# Mutants of a minibinder against a Kurthia GDSL-like lipase

The target is a GDSL-like Lipase/Acylhydrolase family protein from Kurthia, possibly one domain of it: MKIVCFGDSLTARKEGYPKPMLTMMLSEKVKGHIYVNIGLPGNTTVSAREHLKSEVLEEHPDVVTILFGSNDCSETKQIPLSIYEENLAFFVKKIGPKKVILITPPPVDEHKQKYRTNARIHEYADAVQRVAAQYQCTCIDFFEHVYTQPDYEKLLVGKSDDGLHFGEKLYDQLSDLIADELRKREREAEKSLWRKMMDKL

The starting design is a 75-residue minibinder: MRIKDLSPDEITAVYQDIYRRLQREQRRADAIGDPAAKRRNAEMSAYMDQLDEAIENQDYERLADVAEEALEYLR

Co-folded model of the target and the binder:
Amino acid sequence: MKIVCFGDSLTARKEGYPKPMLTMMLSEKVKGHIYVNIGLPGNTTVSAREHLKSEVLEEHPDVVTILFGSNDCSETKQIPLSIYEENLAFFVKKIGPKKVILITPPPVDEHKQKYRTNARIHEYADAVQRVAAQYQCTCIDFFEHVYTQPDYEKLLVGKSDDGLHFGEKLYDQLSDLIADELRKREREAEKSLWRKMMDKL
Amino acid sequence: MRIKDLSPDEITAVYQDIYRRLQREQRRADAIGDPAAKRRNAEMSAYMDQLDEAIENQDYERLADVAEEALEYLR
Repeated sequence: MKIVCFGDSLTARKEGYPKPMLTMMLSEKVKGHIYVNIGLPGNTTVSAREHLKSEVLEEHPDVVTILFGSNDCSETKQIPLSIYEENLAFFVKKIGPKKVILITPPPVDEHKQKYRTNARIHEYADAVQRVAAQYQCTCIDFFEHVYTQPDYEKLLVGKSDDGLHFGEKLYDQLSDLIADELRKREREAEKSLWRKMMDKL
Repeated sequence: MRIKDLSPDEITAVYQDIYRRLQREQRRADAIGDPAAKRRNAEMSAYMDQLDEAIENQDYERLADVAEEALEYLR
């Protein structure tokens, strides 16, 4: 399979490694596939929509992960919730709902973060859930996964220690969540291929 | 006009275009995989790391300077 990871700095982040941690960890956890990292630090769904065709569709992906919201909801970008939701729906429709894994934006450490709150991020995470329900595509509730852990702020510590850009521990958890979904899709692809081979006999 | 003379929003847009181009060139170099391509990958990664650090710190002067250097590199 070809897997495209579409997002912002949380997708692009290297955290001192030679390659972005998310796709590096995915390639180690689920071998035998092509991983293309389309993370752009500072990106929003508005800017990402302008480049969906050239950066994502022309890669002809089998699976696309979509992780946006941390910038869209920020006080510096202020992409309205309705526009964020509309852009996510556009991505899902253009890519194809069965290929998409939507991922909710994670919480922040509000003691360190000045540009966004968990209440606001949660509204954007809810919009992701609404789009996933509307198009019957897979959704990983990464916000809930992190927010419900004891002392979750400790998981948000990365090299910057800014309460947003997390490090190796949380990338390991995020890549596990995505890897589990990729393994399900591998099993379904194997069953389909086996059935086609049996039909030709 | 120099990239540093632009507004922060305009510098950000230019940075994003350069970052996307660096990513595409890295994928091409990875597909080639020879020693020269590996050196180009390391050089492009260094620009991408500097751009990421500058946008993270909202250091638009630094962002513009690195963006101009990366654009010259990509010629």

The site runs along the target's strand V36 to G39 and into the loop at L40 and P41. Helical target residues H51, E55 and E59 border it, as do the basic loop residues R13, K14 and K19. The binder faces it with helices 1 and 2. All structures here are predicted, and every verdict on binding is computed from them, not measured.

1. Is Q26E bad news for predicted binding? No, it is good news: predicted binding rises. The binder's Q26, in helix 1, has no steady partner, whereas E26 forms a salt bridge with target K14. Glutamate has the same reach as glutamine and adds a negative charge, which probably suits this basic edge of the site. The mutant becomes the best design so far.

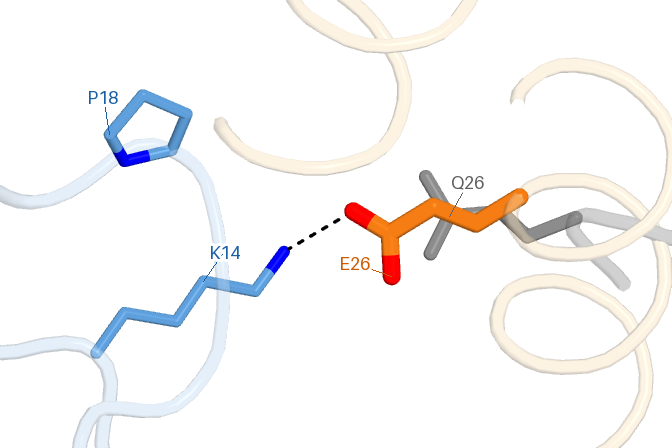
Q26E is shown near target K14 and P18, with the old side chain gray, the new one orange and target residues blue. Only one of the repeated predictions is pictured each time, with dashes for its possible hydrogen bonds; only those that persist from model to model count as bonds in the text.

2. True or false: Y15I+E26D would cost the binder some predicted binding. True, and the loss is large. In helix 1, Y15 rests on target L40 and hydrogen-bonds to the backbone of target P41, while I15 makes no lasting contact. The shorter D26 pairs with target K19 in place of K14, and the binder's Q23 loses its bond to the target's N37 backbone. Neither mutation can be blamed separately, and both are dropped.

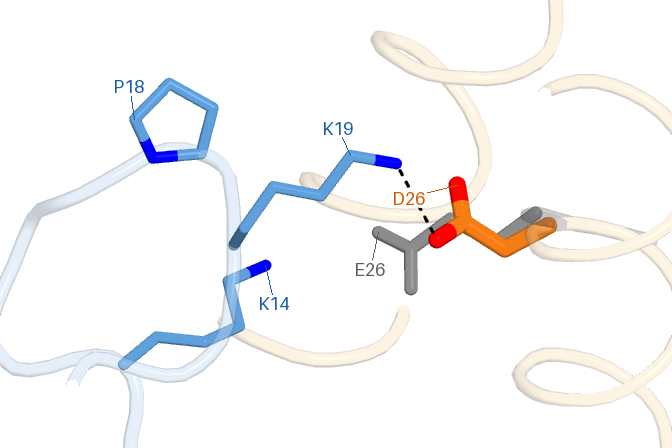
E26D is shown with target K14, P18 and K19.

3. Were the binder to carry R27L, how would it fare against the best design so far? It is predicted to do far worse. Both side chains at this helix 1 position lie against target V36, so the local contact does not explain the drop. The cost may be indirect: among other rearrangements, the binder's R24 loses its salt bridge to target E55, and Y15 its bond to target P41. R27 stays.

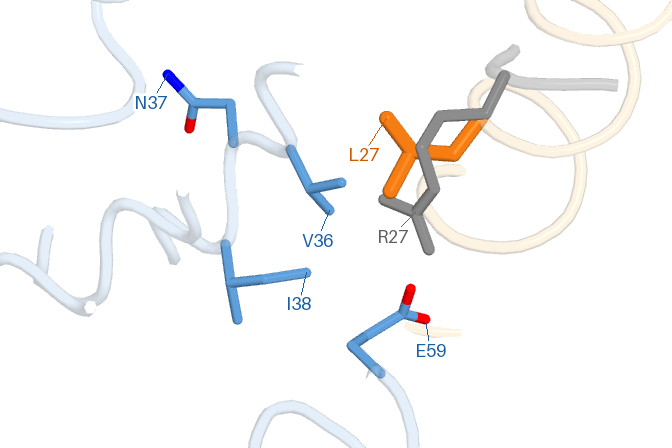
R27L is shown with target V36, N37, I38 and E59.

4. Does R20L spell trouble for modelled binding? No, modelled binding improves. R20, in helix 1, hydrogen-bonds to target H51 and leans on target H51 and E55. Leucine gives up the bond but keeps the packing and extends it to target L40, suggesting that nonpolar contact is worth more here. R20L joins Q26E in the best design so far.

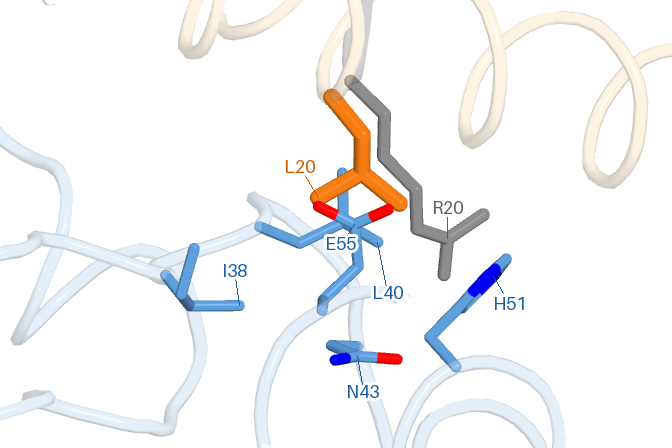
R20L is shown with target I38, L40, H51 and E55.

5. True or false: Y15S would weaken predicted binding. False; the binder is expected to hold on about as well. Serine gives up tyrosine's contact with target L40 and its bond to the target's P41 backbone. The binder's Q16 switches from target S47 to that backbone, which may compensate. With no clear gain, Y15 is kept.

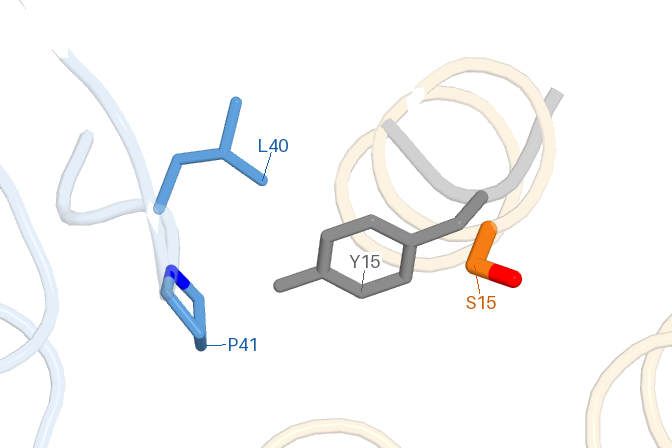
Y15S is shown with target L40 and P41.

6. How would a binder carrying L20A+R27W compare with the best design so far? Its predicted binding is far worse. It cannot be placed reliably on the target, so there are no new contacts to read. Alanine may be too small to replace leucine against target L40, H51 and E55, or tryptophan may fit poorly where arginine meets target V36 and N37. Neither mutation is kept.

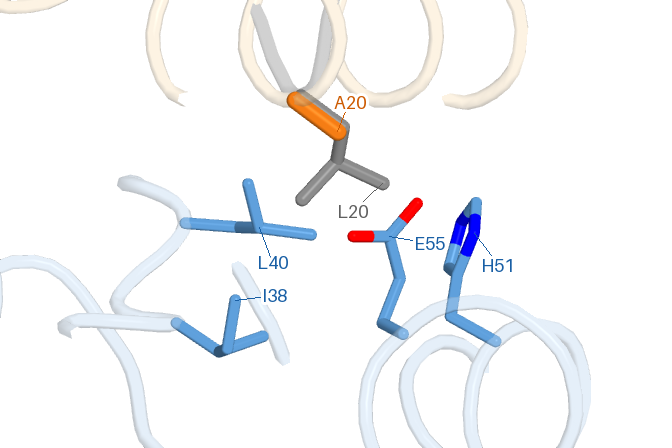
L20A is shown with target I38, L40, H51 and E55.

7. Is Y15L+Y19R bad news for predicted binding? Yes, predicted binding suffers badly. Both helix 1 tyrosines sit on the target's L40 and P41 before the change, and the mutant has no trustworthy bound position. Since Y15S is tolerated, suspicion falls on Y19R, which puts a charge against a nonpolar patch, though it is not tested alone. Both tyrosines stay.

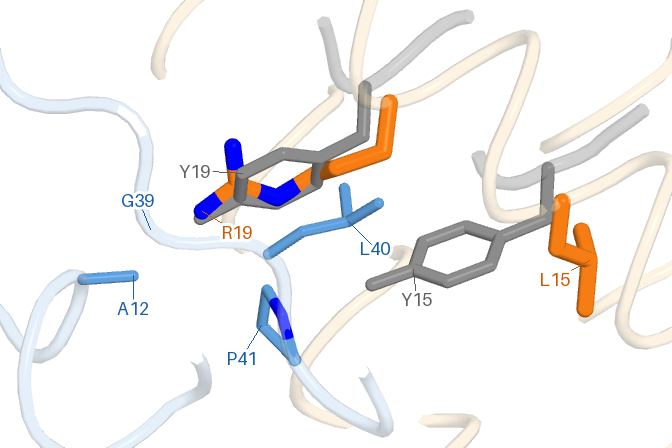
Y15L+Y19R is shown with target A12, G39, L40 and P41.

8. True or false: Y15R+Y19L would reduce computed binding. True, computed binding falls steeply. Again the binder's placement is too uncertain to interpret. Leucine keeps position 19 nonpolar, so target L40 and P41 may need the broad face of an aromatic ring, but arginine at binder position 15 could also be responsible. The pair is set aside.

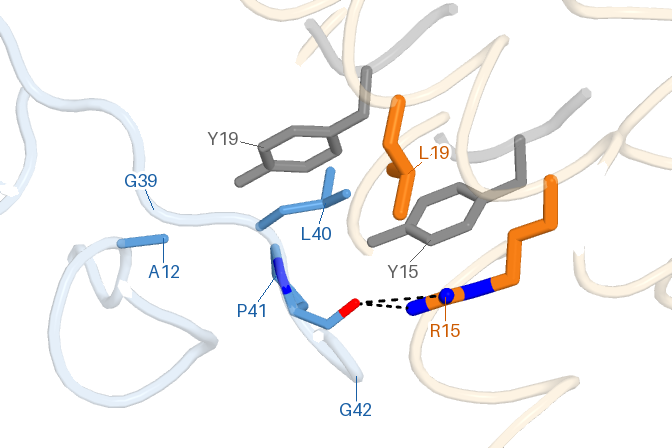
Y15R+Y19L is shown with target A12, L40, P41 and G42.

9. Were the binder to carry E56D, how would it fare? It is predicted to be on par with the best design so far. E56, in helix 2, lies against target H165. The shorter D56 forms a salt bridge with target R13 but also sits near the like charge of target D162, so attraction and repulsion may roughly cancel. E56 remains.

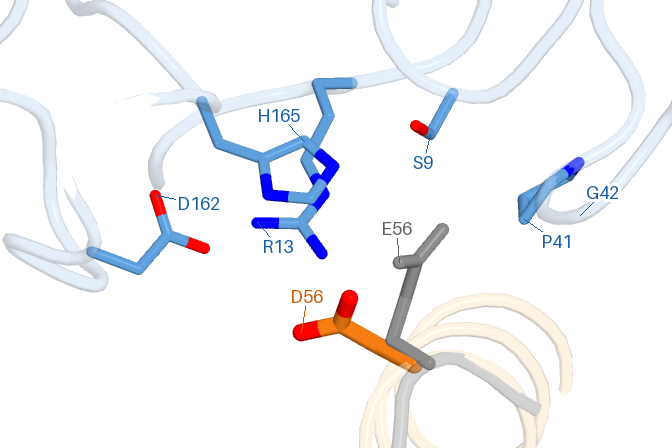
E56D is shown with target R13, D162 and H165.

10. Is Q23W a setback for modelled binding? Yes, a large one in the prediction. The amide of Q23, in helix 1, hydrogen-bonds to the target backbone at N37 and G39. Tryptophan instead presses against target I38 and E55, the binder shifts, and its Y19 comes off target P41. The bulky ring apparently cannot replace an amide matched to the strand. Q23 stays.

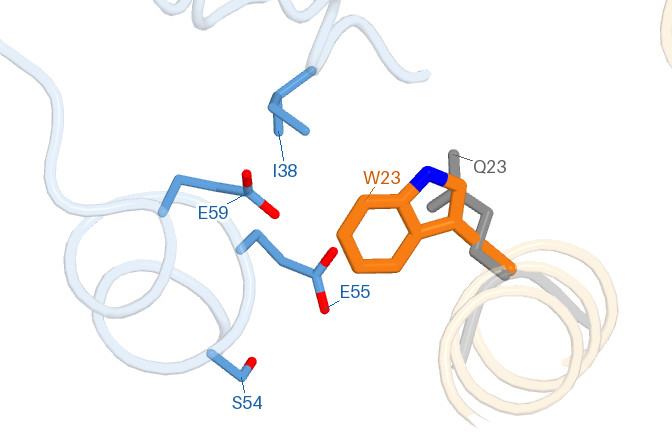
Q23W is shown with target I38, S54, E55 and E59, with the old binder laid onto the new pose.

11. True or false: R27K+D52K would cost the binder predicted affinity. True, a great deal of it. K27 only grazes target V36 and lacks arginine's bond to the target's N37 backbone. In helix 2, K52 still touches target P41, but aspartate's salt bridge with target R13 gives way to neighbouring positive charges. Either change could do harm, and neither is carried forward.

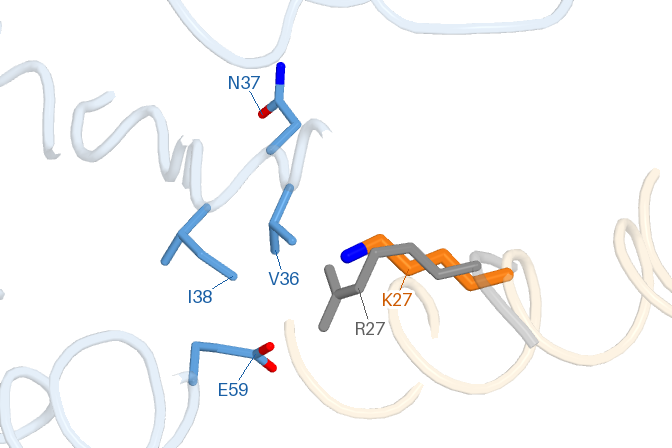
R27K is shown with target V36, N37, I38 and E59.

12. With Y15M+I55Q, where would the binder stand? It is predicted to be about level with the best design so far. M15 touches target P41 but lacks tyrosine's backbone bond there, and the binder's Q16 again supplies one. In helix 2, Q55 keeps isoleucine's contact with target P41 and also reaches target G42. Both positions seem to allow some variety, but the mutant is not adopted.

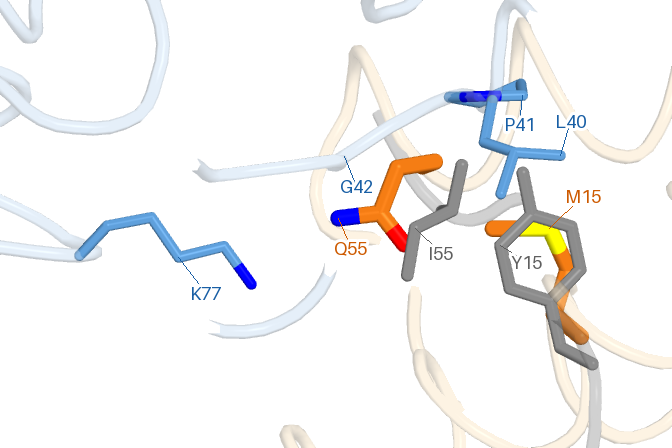
Y15M+I55Q is shown with target L40, P41, G42 and K77.

13. Is Q23M bad news for computed binding? Yes, computed binding drops sharply. Methionine is close to glutamine in size but merely brushes target N37, I38 and G39, without the backbone hydrogen bonds. The binder's R27 also loses hold of target V36 and N37. Taken with Q23W, this suggests that hydrogen bonding is what makes Q23 valuable, and it is retained.

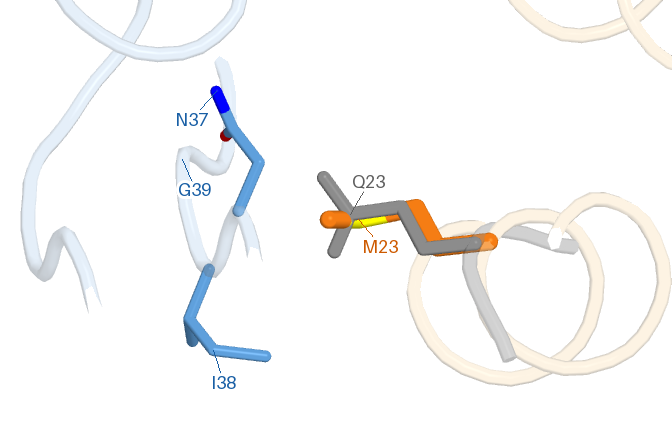
Q23M is shown with target N37, I38 and G39.

14. True or false: N41S+D52A would lower predicted binding. False; the binder is predicted to gain. In helix 2, N41 has no regular partner, while S41 hydrogen-bonds to target K19. A52 stays against target P41 but gives up the salt bridge to target R13. Elsewhere, the binder's E26 moves from target K14 to K19, its D49 pairs with target K14, and its R27 with target E59. This rearrangement may explain the gain, which cannot be assigned to either mutation alone. The mutant becomes the best design so far.

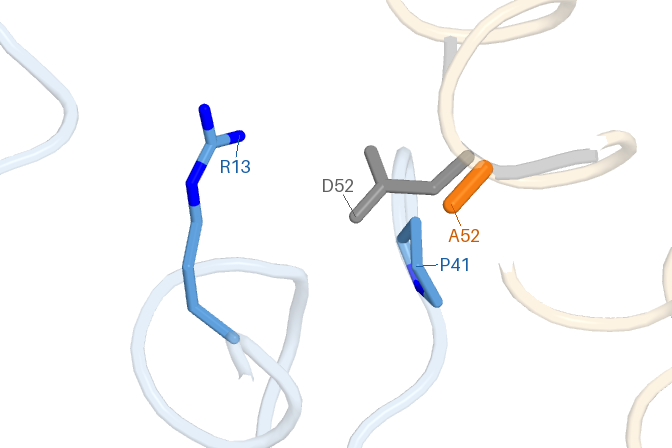
D52A is shown with target R13 and P41.

15. Were the binder to carry D49V, how would it compare? It is expected to roughly match the best design so far. Valine at this helix 2 position loses the salt bridge to target K14 and finds no stable contact of its own. The binder's E26 picks up that lysine, possibly covering the loss. D49 is kept.

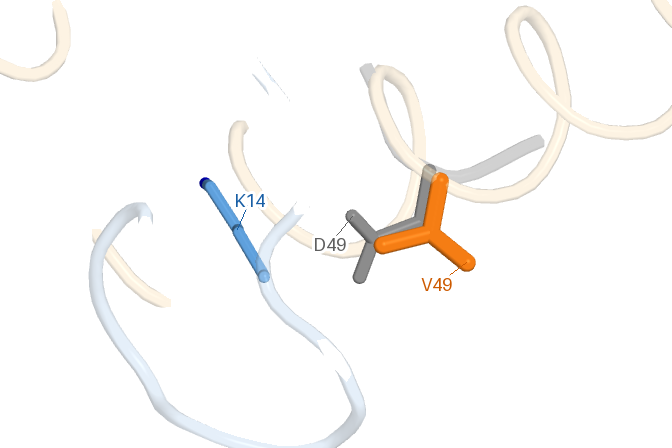
D49V is shown with target K14.

16. Does D17L+D49E hurt predicted binding? No, the news is neutral. Binder position 17, in helix 1, only skims target H51 with either side chain, and E49 hardly reaches target K14, aspartate's former partner. The binder's E26, D30 and S41 let go of target K19, but E26 pairs with target K14, Q16 bonds to target H51 and R27 to target N37. These exchanges may balance, and neither mutation is adopted.

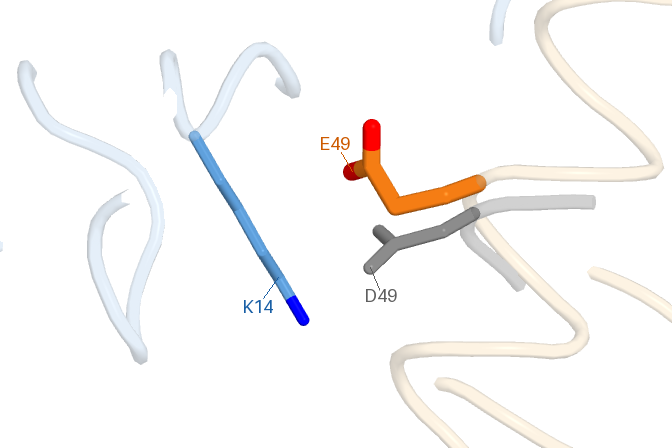
D49E is shown with target K14.

The best design overall carries R20L+Q26E+N41S+D52A, has a confidently modelled interface, and is predicted to bind far better than the starting design: MRIKDLSPDEITAVYQDIYLRLQREERRADAIGDPAAKRRSAEMSAYMDQLAEAIENQDYERLADVAEEALEYLR

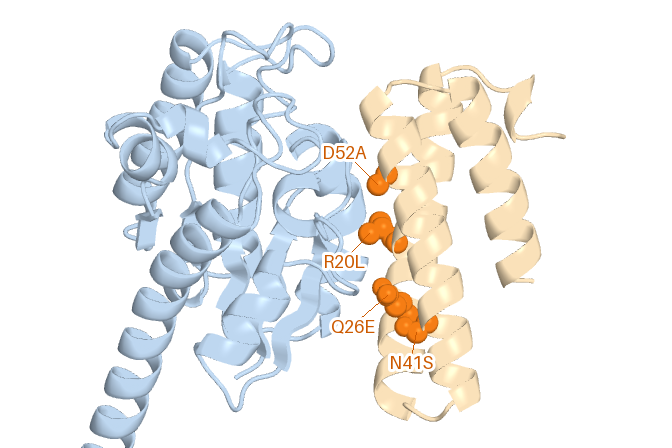
The whole final complex is shown with the target pale blue, the binder pale orange and the side chains that differ from the start as orange spheres.

The predictions favor a binder whose helix 1 combines backbone hydrogen bonds with nonpolar packing. They want glutamine at 23 to bond to target N37 and G39, leucine at 20 against target L40, H51 and E55, and arginine at 27 beside target V36 and E59. Tyrosine at 19, over target L40 and P41, also appears important, although that evidence comes only from paired mutations.

Around this core, the predictions favor glutamate at binder position 26, facing target K14 or K19, and serine at 41 together with alanine at 52. Binder positions 15, 49, 55 and 56 each accept at least one substitution with little predicted effect, sometimes as another residue takes over a contact. The clearest things to avoid are hydrophobic replacements for Q23 and leucine in place of R27. Mutants that remove the ring at 19, shrink 20 to alanine, shorten 26 to aspartate or put lysine at 52 near target R13 are also predicted to bind far worse, though each carries a second mutation that may share the blame.